# Reshaping a nanobody's interface with an isomerase

The starting design was a 113-residue nanobody that laid its three binding loops, CDR1 to CDR3, and part of its framework across a patch of helices and loops. That patch belonged to our target, 1-(5-phosphoribosyl)-5-[(5-phosphoribosylamino)methylideneamino] imidazole-4-carboxamide isomerase. Every structure and binding effect here was a model's prediction, presumably sensible but never measured.

The target sequence: MLVIPAIDLMGGEAVRLEKGDFATKTVYARHPAEKAEEFARAGATLLHVVDLDGAKAGWPVNLDAVRAICEVPGIEVELGGGLRSLPDIEKVLALGVRYVVLGTAAVERLGLVEQACQRFPGQVRAGIDARNGEVKIAGWLEGTGLAAVDVARKVKGAGVGLVEYTDVARDGMFTGVDAAGAARIQAEAGIPVVASGGVASLDDVTACRAAGLAGVIVGKALYERRIDLAAAIRAAAA

The starting nanobody: QVQLVESGGGLVQPGRSLRLSCAASGYDISDYLPAWYRQAPGKQRELVASIWVDGDARYADSVKGRFTISRDNGKNTVYLQMNSLKPEDTAVYYCNVGFSDYWGQGTQVTVSS

Computed backbone of the complex, before any changes:
Amino acid sequence: MLVIPAIDLMGGEAVRLEKGDFATKTVYARHPAEKAEEFARAGATLLHVVDLDGAKAGWPVNLDAVRAICEVPGIEVELGGGLRSLPDIEKVLALGVRYVVLGTAAVERLGLVEQACQRFPGQVRAGIDARNGEVKIAGWLEGTGLAAVDVARKVKGAGVGLVEYTDVARDGMFTGVDAAGAARIQAEAGIPVVASGGVASLDDVTACRAAGLAGVIVGKALYERRIDLAAAIRAAAA
Amino acid sequence: QVQLVESGGGLVQPGRSLRLSCAASGYDISDYLPAWYRQAPGKQRELVASIWVDGDARYADSVKGRFTISRDNGKNTVYLQMNSLKPEDTAVYYCNVGFSDYWGQGTQVTVSS
């Protein structure tokens, strides 16, 4: 099972937000490629990078930082945030990004997801944010009426090879990861799932591995030194 | 520039039918997830129906079996067929495509005995 460190980008810097709130920004590195090098030395092989400015703008913003991260030896990058057109997806893949993660677009625009999978086979992943099994979109208060499992089935049918599932109630918290919810989606949709949100200890990594998940994304717990990344990678491999 | 124009509302008696239309411009809706929402006075806007590109539709429990969402890609338009209308269906009806921040003026549906 993969342990996937997260790097969130804002203004060219590595940051963390609490529950997606920009007013809660904490800067962890002015040069995000240095964090990427640190994670690679600890044994990480894939980084989860989010362009927070891109997500807000609807197009890629932090491309210089993304390029610098992609140049770090021994590590692959998956990128989310602001990827809402085939030209923008092609642009970031040309920088050396291995996978694009389509979050909001996977729910808003399934036709784009299908076209991206046809054009860039094996390079498209979908991010699904949910609460109590219902898909959530940041700032959308009316509710989506969409089950996370059903969205996972739709994106699988479009050609997506992996789903990244985030329990939004747990994201940026130390309340534990929803390994059981992720595993249910994996079993019911028949697609590999990576769990995200709420990882607090090595017990969460072990729970994801025991659930048969493809991976776990770890963010705040690494930056606040609650988890040693090399230890998490060993725990995921046992 | 995205524009959504809702039409087809009106005053009707309980048990009657209405057909709402949403004409979209500024982008092709064929790739998107269109939806109908409604807002009664003093209430939050609530989801009524949505339809995937493959024709798979979802409905709020309060309208299942009475309402049908559909799309016409040739006209870039989304429809809501509303049968067996009840006073509780009285609201301004809005369409939305792809969870956009843009909301049109909506179309008023009033069901009154």
């Amino acid at each position: 099972m993969l342990v996937i460190p997260a790097i969130d980008l804002m203004g060219g810097e590595a940051v963390r937000l609490e529950k997606g709130d920009f007013a809660t920004k904490t800067v962890y590195a002015r040069h995000p490629a240095e964090k990427a090098e640190e994670f690679a030395r600890a044994g990480a092989t894939l980084l989860h990078v989010v362009d927070l400015d891109g997500a807000k703008a609807g197009w890629p913003v932090n491309l210089d930082a993304v390029r610098a991260i992609c140049e770090v030896p021994g590590i692959e990058v998956e990128l989310g945030g602001g990827l809402r057109s085939l030209p923008d997806i092609e642009k970031v893949l040309a920088l050396g990004v291995r996978y694009v993660v389509l979050g909001t677009a996977a729910v808003e625009r399934l036709g784009l997801v299908e076209q991206a999978c046809q054009r860039f086979p094996g390079q498209v992943r979908a991010g699904i944010d949910a609460r109590n099994g219902e898909v959530k979109i940041a700032g959308w208060l009316e509710g989506t009426g969409l089950a996370a499992v059903d969205v996972a089935r739709k994106v699988k049918g479009a050609g997506v090879g992996l789903v990244e599932y985030t329990d939004v109630a747990r994201d940026g918290m130390f309340t534990g990861v929803d390994a059981a919810g992720a595993a249910r989606i994996q079993a019911e949709a028949g697609i590999p799932v990576v769990a995200s949100g709420g990882v607090a200890s090595l017990d969460d990594v072990t729970a994801c591995r025991a659930a048969g998940l493809a991976g776990v994304i770890v963010g705040k717990a690494l930056y606040e030194r609650r988890i040693d990344l090399a230890a998490a990678i060993r725990a995921a491999a046992a | 520039q995205v524009q959504l124009v809702e039409s087809g509302g009106g005053l009707v008696q309980p048990g009657r039918s209405l057909r709402l239309s949403c004409a979209a411009s500024g982008y092709d809706i064929s790739d998107y997830l269109p939806a109908w929402y409604r807002q009664a006075p003093g209430k939050q806007r609530e989801l009524v129906a949505s339809i995937w590109v493959d024709g798979d539709a979802r409905y709020a429990d309060s309208v299942k079996g009475r309402f049908t969402i559909s799309r016409d890609n040739g006209k870039n338009t989304v429809y809501l067929q509303m049968n067996s209308l009840k006073p509780e269906d009285t609201a301004v009806y809005y369409c939305n495509v792809g969870f956009s921040d843009y909301w049109g003026q909506g179309t008023q549906v009033t069901v009154s005995s």

Numbering runs sequentially along each chain, without an antibody scheme. The nanobody's CDR1 lay along the target's Glu108 to Gly111. In CDR2, Trp52 rested on a largely hydrophobic patch, while Asp54 and Asp56 paired with the target's Lys154. CDR3 and the framework gathered around the target's Trp140.

## 1. Asp31Glu and Leu33Phe

We begin in CDR1, with Asp31Glu and Leu33Phe. Asp31 had a salt bridge to the target's Arg109 and hydrogen bonds to its Leu110, Gly111 and Gln115. Leu33 touched target Leu146 and bonded backbone to backbone with target Glu108.

Predicted affinity fell sharply, and the starting design stayed. The model found no convincing placement, so we can only suspect that longer or bulkier side chains disturbed the backbone pairing.

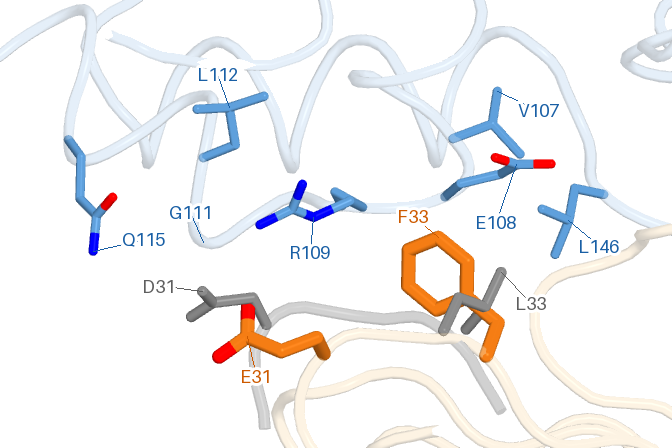
Asp31Glu and Leu33Phe near target Glu108, Arg109 and Leu146, with old side chains gray, new ones orange and target residues blue. Dashes in these pictures mark polar contacts in a single prediction; the text follows the consensus of the predictions, so the two can differ.

## 2. Arg58Asn and Ser100Lys

This candidate combined Arg58Asn in CDR2 with Ser100Lys in CDR3. Arg58 had formed a salt bridge with the target's Asp150, while Ser100 only grazed its Trp140.

Predicted affinity rose, making this the best design so far, and both swaps were carried forward. Asn58 settled against target Leu146. Lys100 formed a salt bridge with target Glu108, despite lying near the target's positive Arg84. The new charge pair may have outweighed the lost one, though neither swap was tested alone.

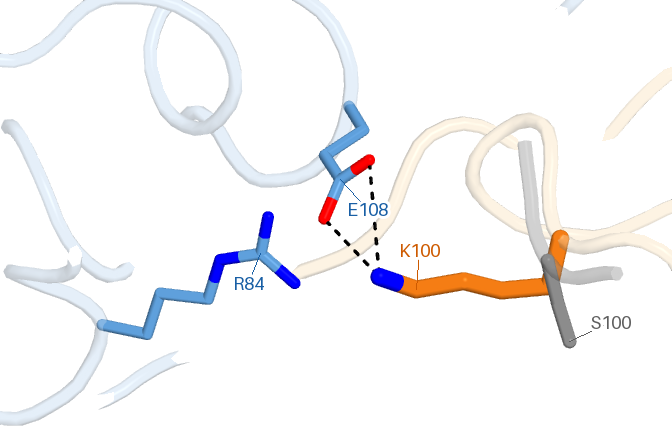
Ser100Lys with the target's Arg84 and Glu108.

## 3. Trp52Ile and Phe99Ile

Now consider two aromatic residues, changed by Trp52Ile and Phe99Ile. Trp52 had covered the target's Leu110, Leu146, Val151 and Lys154. Phe99, in CDR3, nestled among the target's Val107, Glu108, Ile137, Trp140, Thr144 and Leu146.

The result was a steep fall in predicted affinity, with no reliable complex to inspect. Isoleucine is hydrophobic but smaller, and it branches next to the backbone, so its shape may have suited one or both sites poorly.

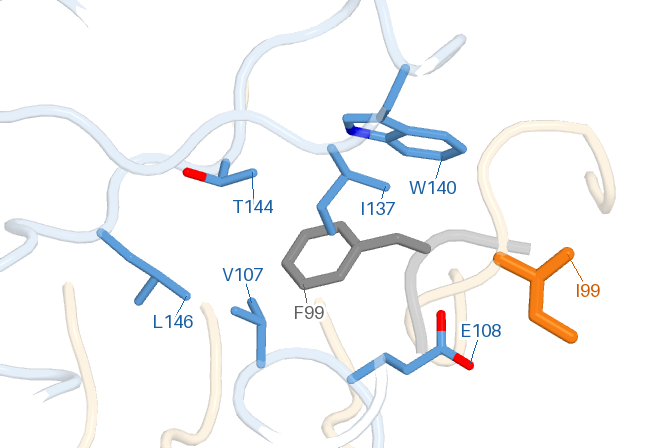
Phe99Ile laid onto the earlier design's pose, among target Val107, Ile137, Trp140 and Leu146.

## 4. Asn58Ala and Lys100Arg

Asn58Ala trimmed the side chain resting on target Leu146. Lys100Arg changed the partner of target Glu108 while keeping its charge.

Against the best design so far, predicted affinity fell a long way. The binding position became uncertain, leaving the cause open. Alanine may have offered too little surface, or arginine's broad charged tip may have sat badly near the target's Arg84.

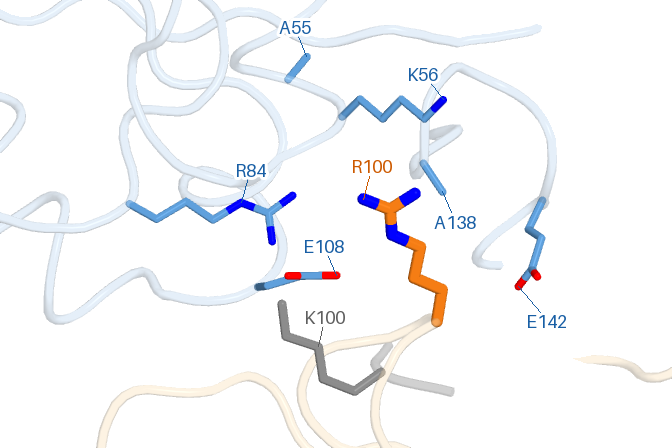
Lys100Arg with target residues including Arg84, Glu108 and Glu142.

## 5. Asn58Ser and Phe99Leu

Next came Asn58Ser and Phe99Leu. Both original residues touched the target's Leu146, and Phe99 also reached across the pocket lined by its Val107, Ile137 and Trp140.

Predicted affinity fell heavily, and the model could not place the nanobody with confidence. Shrinking two neighbors of target Leu146 at once perhaps loosened the fit, but their effects could not be separated.

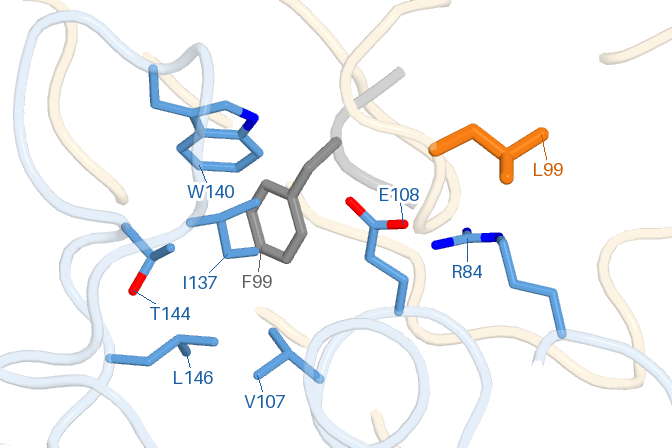
Phe99Leu amid the target's Val107, Ile137, Trp140 and Leu146.

## 6. Ser50Thr and Asp56Gln

Within CDR2, Ser50Thr enlarged a residue that just brushed target Leu146. Asp56Gln neutralized one that lay against target Lys154 and formed a salt bridge with it.

A large fall in predicted affinity followed. No trustworthy pose emerged, but glutamine cannot form that salt bridge, which offers a plausible explanation. Threonine's extra methyl group could also have contributed.

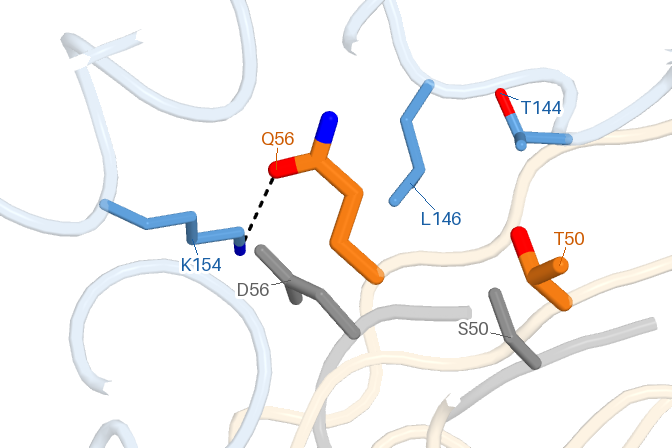
Asp56Gln and Ser50Thr beside target Thr144, Leu146 and Lys154.

## 7. Tyr32Ser and Phe99Pro

Here the swaps were Tyr32Ser and Phe99Pro. Tyr32, in CDR1, had leaned on the target's Arg109, and Phe99 occupied the pocket beside its Ile137 and Trp140.

This candidate fell far below the best design so far in predicted affinity, and its placement was unresolved. Serine has little reach and proline constrains the backbone, so lost packing and a distorted CDR3 were both possible.

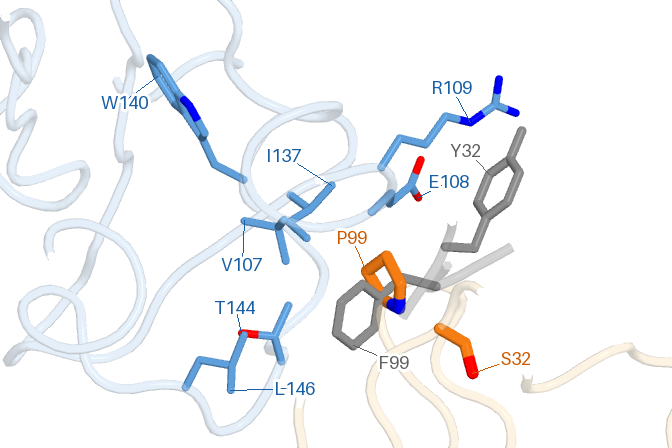
Phe99Pro and Tyr32Ser with target Arg109, Ile137 and Trp140.

## 8. Leu33Phe, Trp52Asn and Lys100Thr

Each loop received a swap: Leu33Phe, Trp52Asn and Lys100Thr. Leu33 had held target Glu108 through the backbone, and Lys100 had held it by charge. Trp52 spanned the patch around the target's Leu110 and Val151.

Predicted affinity fell greatly, leaving no dependable contacts to read. A small polar asparagine would presumably cover that patch poorly, and threonine could not keep the salt bridge. Phe33 had now appeared in two unsuccessful candidates, though never alone.

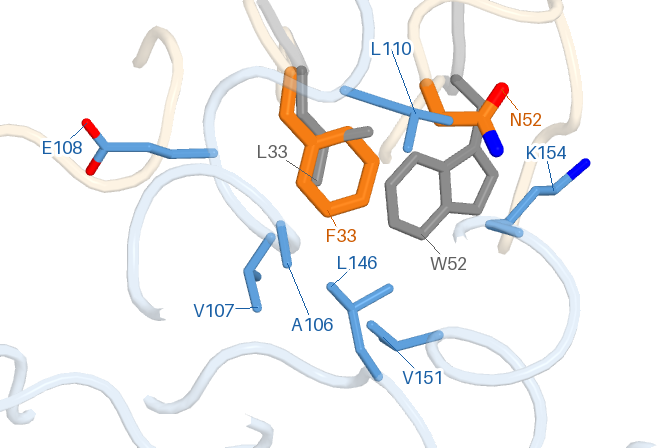
Trp52Asn and Leu33Phe laid onto the earlier design's pose, near target Glu108, Leu110, Val151 and Lys154.

## 9. Asn96Asp and Gly98Pro

Turning to CDR3, we have Asn96Asp and Gly98Pro. Asn96 had rested against the target's Trp140, while Gly98 made only glancing contact with its Glu108.

The pair brought a severe fall in predicted affinity and no credible docking. Perhaps a negative charge was unwelcome beside the tryptophan ring, or the loop needed a backbone shape that proline could not adopt.

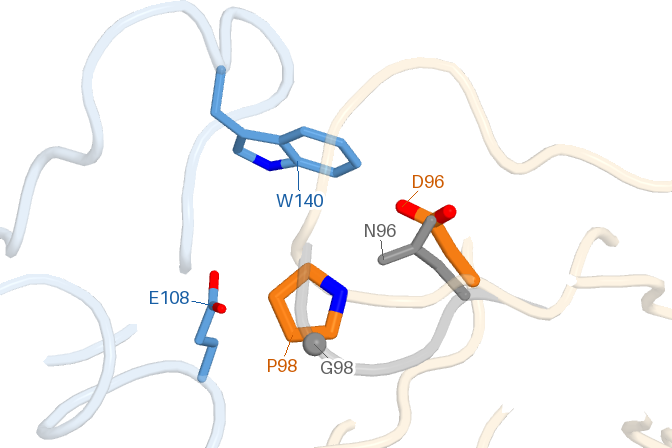
Gly98Pro and Asn96Asp laid onto the earlier design's pose, beside target Glu108 and Trp140.

## 10. Gly98Leu and Phe99Ser

Gly98Leu and Phe99Ser shifted hydrophobic bulk one position along CDR3. Gly98 had scarcely met target Glu108, whereas Phe99 sat among the target's Ile137, Trp140 and Leu146.

Predicted affinity fell steeply, and the model settled on no clear arrangement. A likely reading is that leucine next door could not replace a hydrophobic side chain at binder position 99.

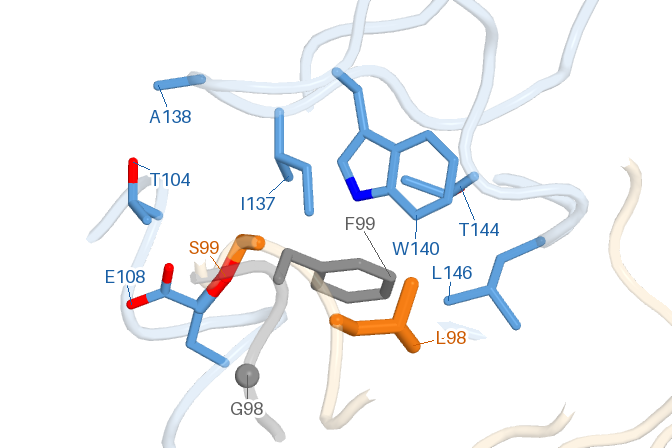
Phe99Ser and Gly98Leu near target Glu108, Ile137, Trp140 and Leu146.

## 11. Asp31Glu, Pro34Met and Asp101Asn

This candidate carried Asp31Glu, Pro34Met and Asp101Asn. Asp31 still had its salt bridge to target Arg109 and its nearby hydrogen bonds. Pro34, in CDR1, had no lasting target contact, and Asp101, in CDR3, skimmed target Trp140.

With these swaps predicted affinity rose, and all three joined the best design so far. Glu31 kept only the salt bridge, Met34 made no consistent contact, and Asn101 still just skimmed Trp140. Elsewhere, Trp52 gained target Val107, while Val53 lost target Leu110 and Phe99 lost target Glu108.

Those contacts did not explain the gain; altered loop shape or the removal of a negative charge might. Notice that Asp31Glu had also been in candidate 1, so it was tolerated in different company.

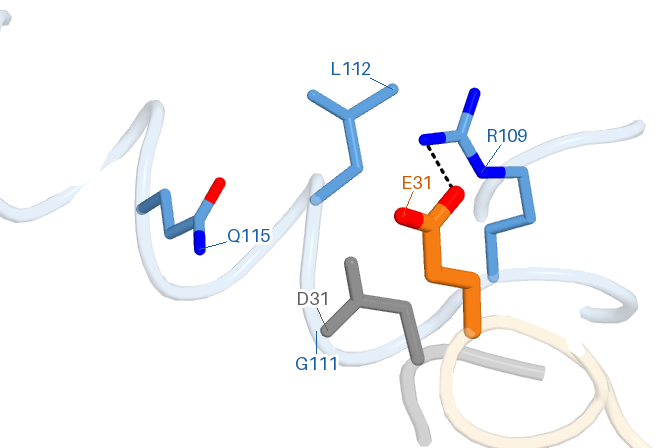
Asp31Glu with the target's Arg109, Gly111, Leu112 and Gln115.

## 12. Asn58Gln and Phe99Leu

On that new background came Asn58Gln and Phe99Leu. Asn58 by now hardly reached target Leu146, and Phe99 contacted the target's Val107, Ile137, Trp140, Thr144 and Leu146.

Predicted affinity fell sharply, although this time there was a pose to examine. Gln58 lay against target Asp150, and Leu99 kept the pocket contacts except Thr144. The binder's Tyr37 took up that threonine, losing its hydrogen bonds to target Trp140 and Gly143 and its contact with Glu142. Asn101 gained a hydrogen bond to the backbone of target Gly139. These mixed changes gave no clear cause, though the longer glutamine may have fitted poorly.

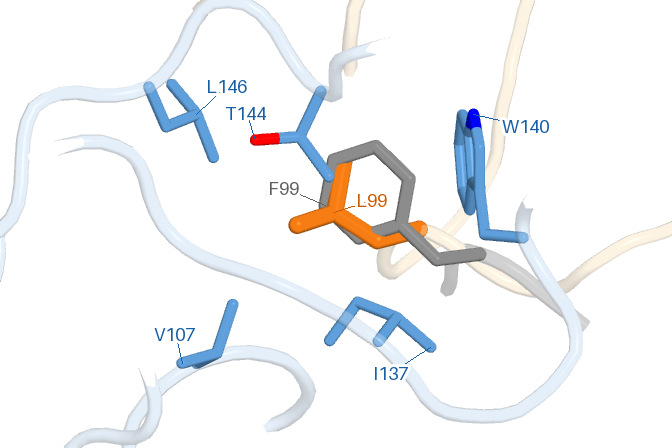
Phe99Leu surrounded by target Val107, Ile137, Trp140, Thr144 and Leu146.

## 13. Gly98Arg and Phe99Ile

Gly98Arg put a positive charge where glycine had lightly touched target Glu108. Alongside it, Phe99Ile replaced the ring lying among the target's Val107, Ile137 and Trp140.

There was a large fall in predicted affinity, with no secure pose to show any new charge pair. Every replacement of Gly98 had accompanied a loss, which suggested a need for smallness or flexibility, though each came with another swap.

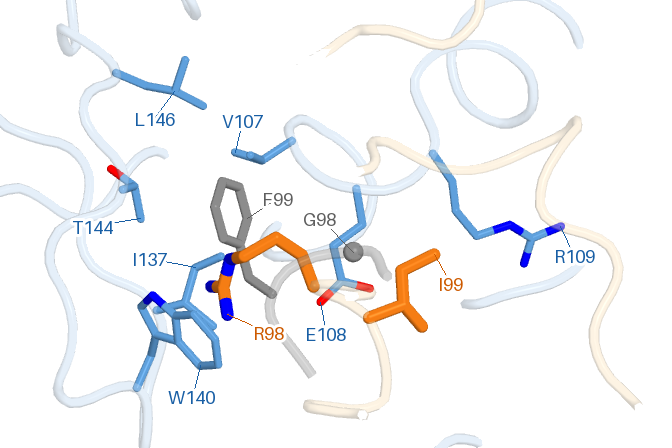
Phe99Ile and Gly98Arg laid onto the earlier design's pose, near target Glu108, Ile137 and Trp140.

## 14. Tyr32His and Phe99Leu

Now take Tyr32His with Phe99Leu. Tyr32 had rested on the target's Arg109, while Phe99 filled its familiar pocket beside target Ile137 and Leu146.

Predicted affinity rose, and both swaps were kept. His32 lay against target Glu108 and Arg109 and hydrogen-bonded to Glu108, as did Leu33 through an added backbone bond. Leu99 touched just target Ile137 and Leu146, and Tyr37 again shifted toward target Thr144.

Compare candidate 12, which had the same parent and the same leucine. The difference lay at binder positions 32 and 58, so histidine's new bond may have compensated for a smaller pocket residue, or Gln58 may have been costly, or both.

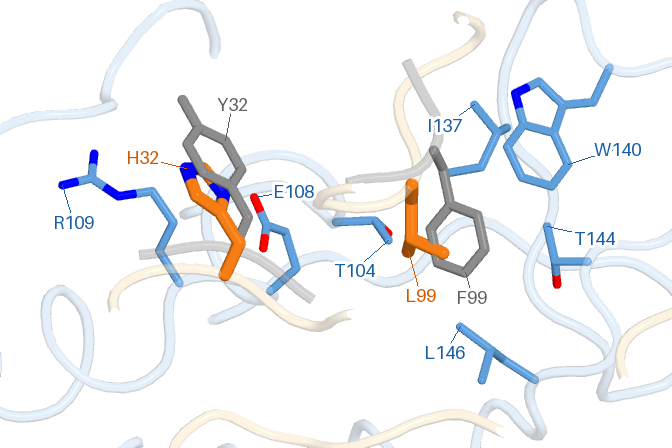
Phe99Leu and Tyr32His with target Glu108, Arg109, Ile137 and Leu146.

## What this target wanted from a binder

Candidate 14 was the best overall, with predicted affinity far above the start. It carried Asp31Glu, Tyr32His, Pro34Met, Arg58Asn, Phe99Leu, Ser100Lys and Asp101Asn.

Its sequence: QVQLVESGGGLVQPGRSLRLSCAASGYDISEHLMAWYRQAPGKQRELVASIWVDGDANYADSVKGRFTISRDNGKNTVYLQMNSLKPEDTAVYYCNVGLKNYWGQGTQVTVSS

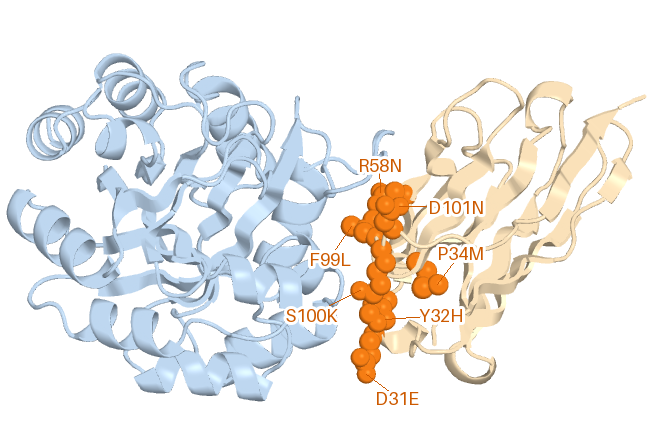
The whole final complex, with the target pale blue, the binder pale orange and side chains that differ from the start as orange spheres.

The predictions favored a polar grip from CDR1: an acid at position 31 for target Arg109, with His32 and the backbone of Leu33 holding target Glu108. In CDR2 they favored keeping the large Trp52 against target Val151 and Lys154, with Asp54 and Asp56 answering that lysine's charge.

Binder position 99 did best with phenylalanine or, in suitable company, leucine against target Ile137 and Leu146. The binder's Tyr37, Asn96, Asn101 and Trp103 surrounded target Trp140, and its Arg45 paired with target Glu142, although the framework positions were never varied.

The predictions disfavored candidates that shrank Trp52, neutralized Asp56, enlarged Leu33, replaced Gly98 or Asn58, or put isoleucine, proline or serine at position 99. Since swaps always came in groups, each of those warnings rested on a combination.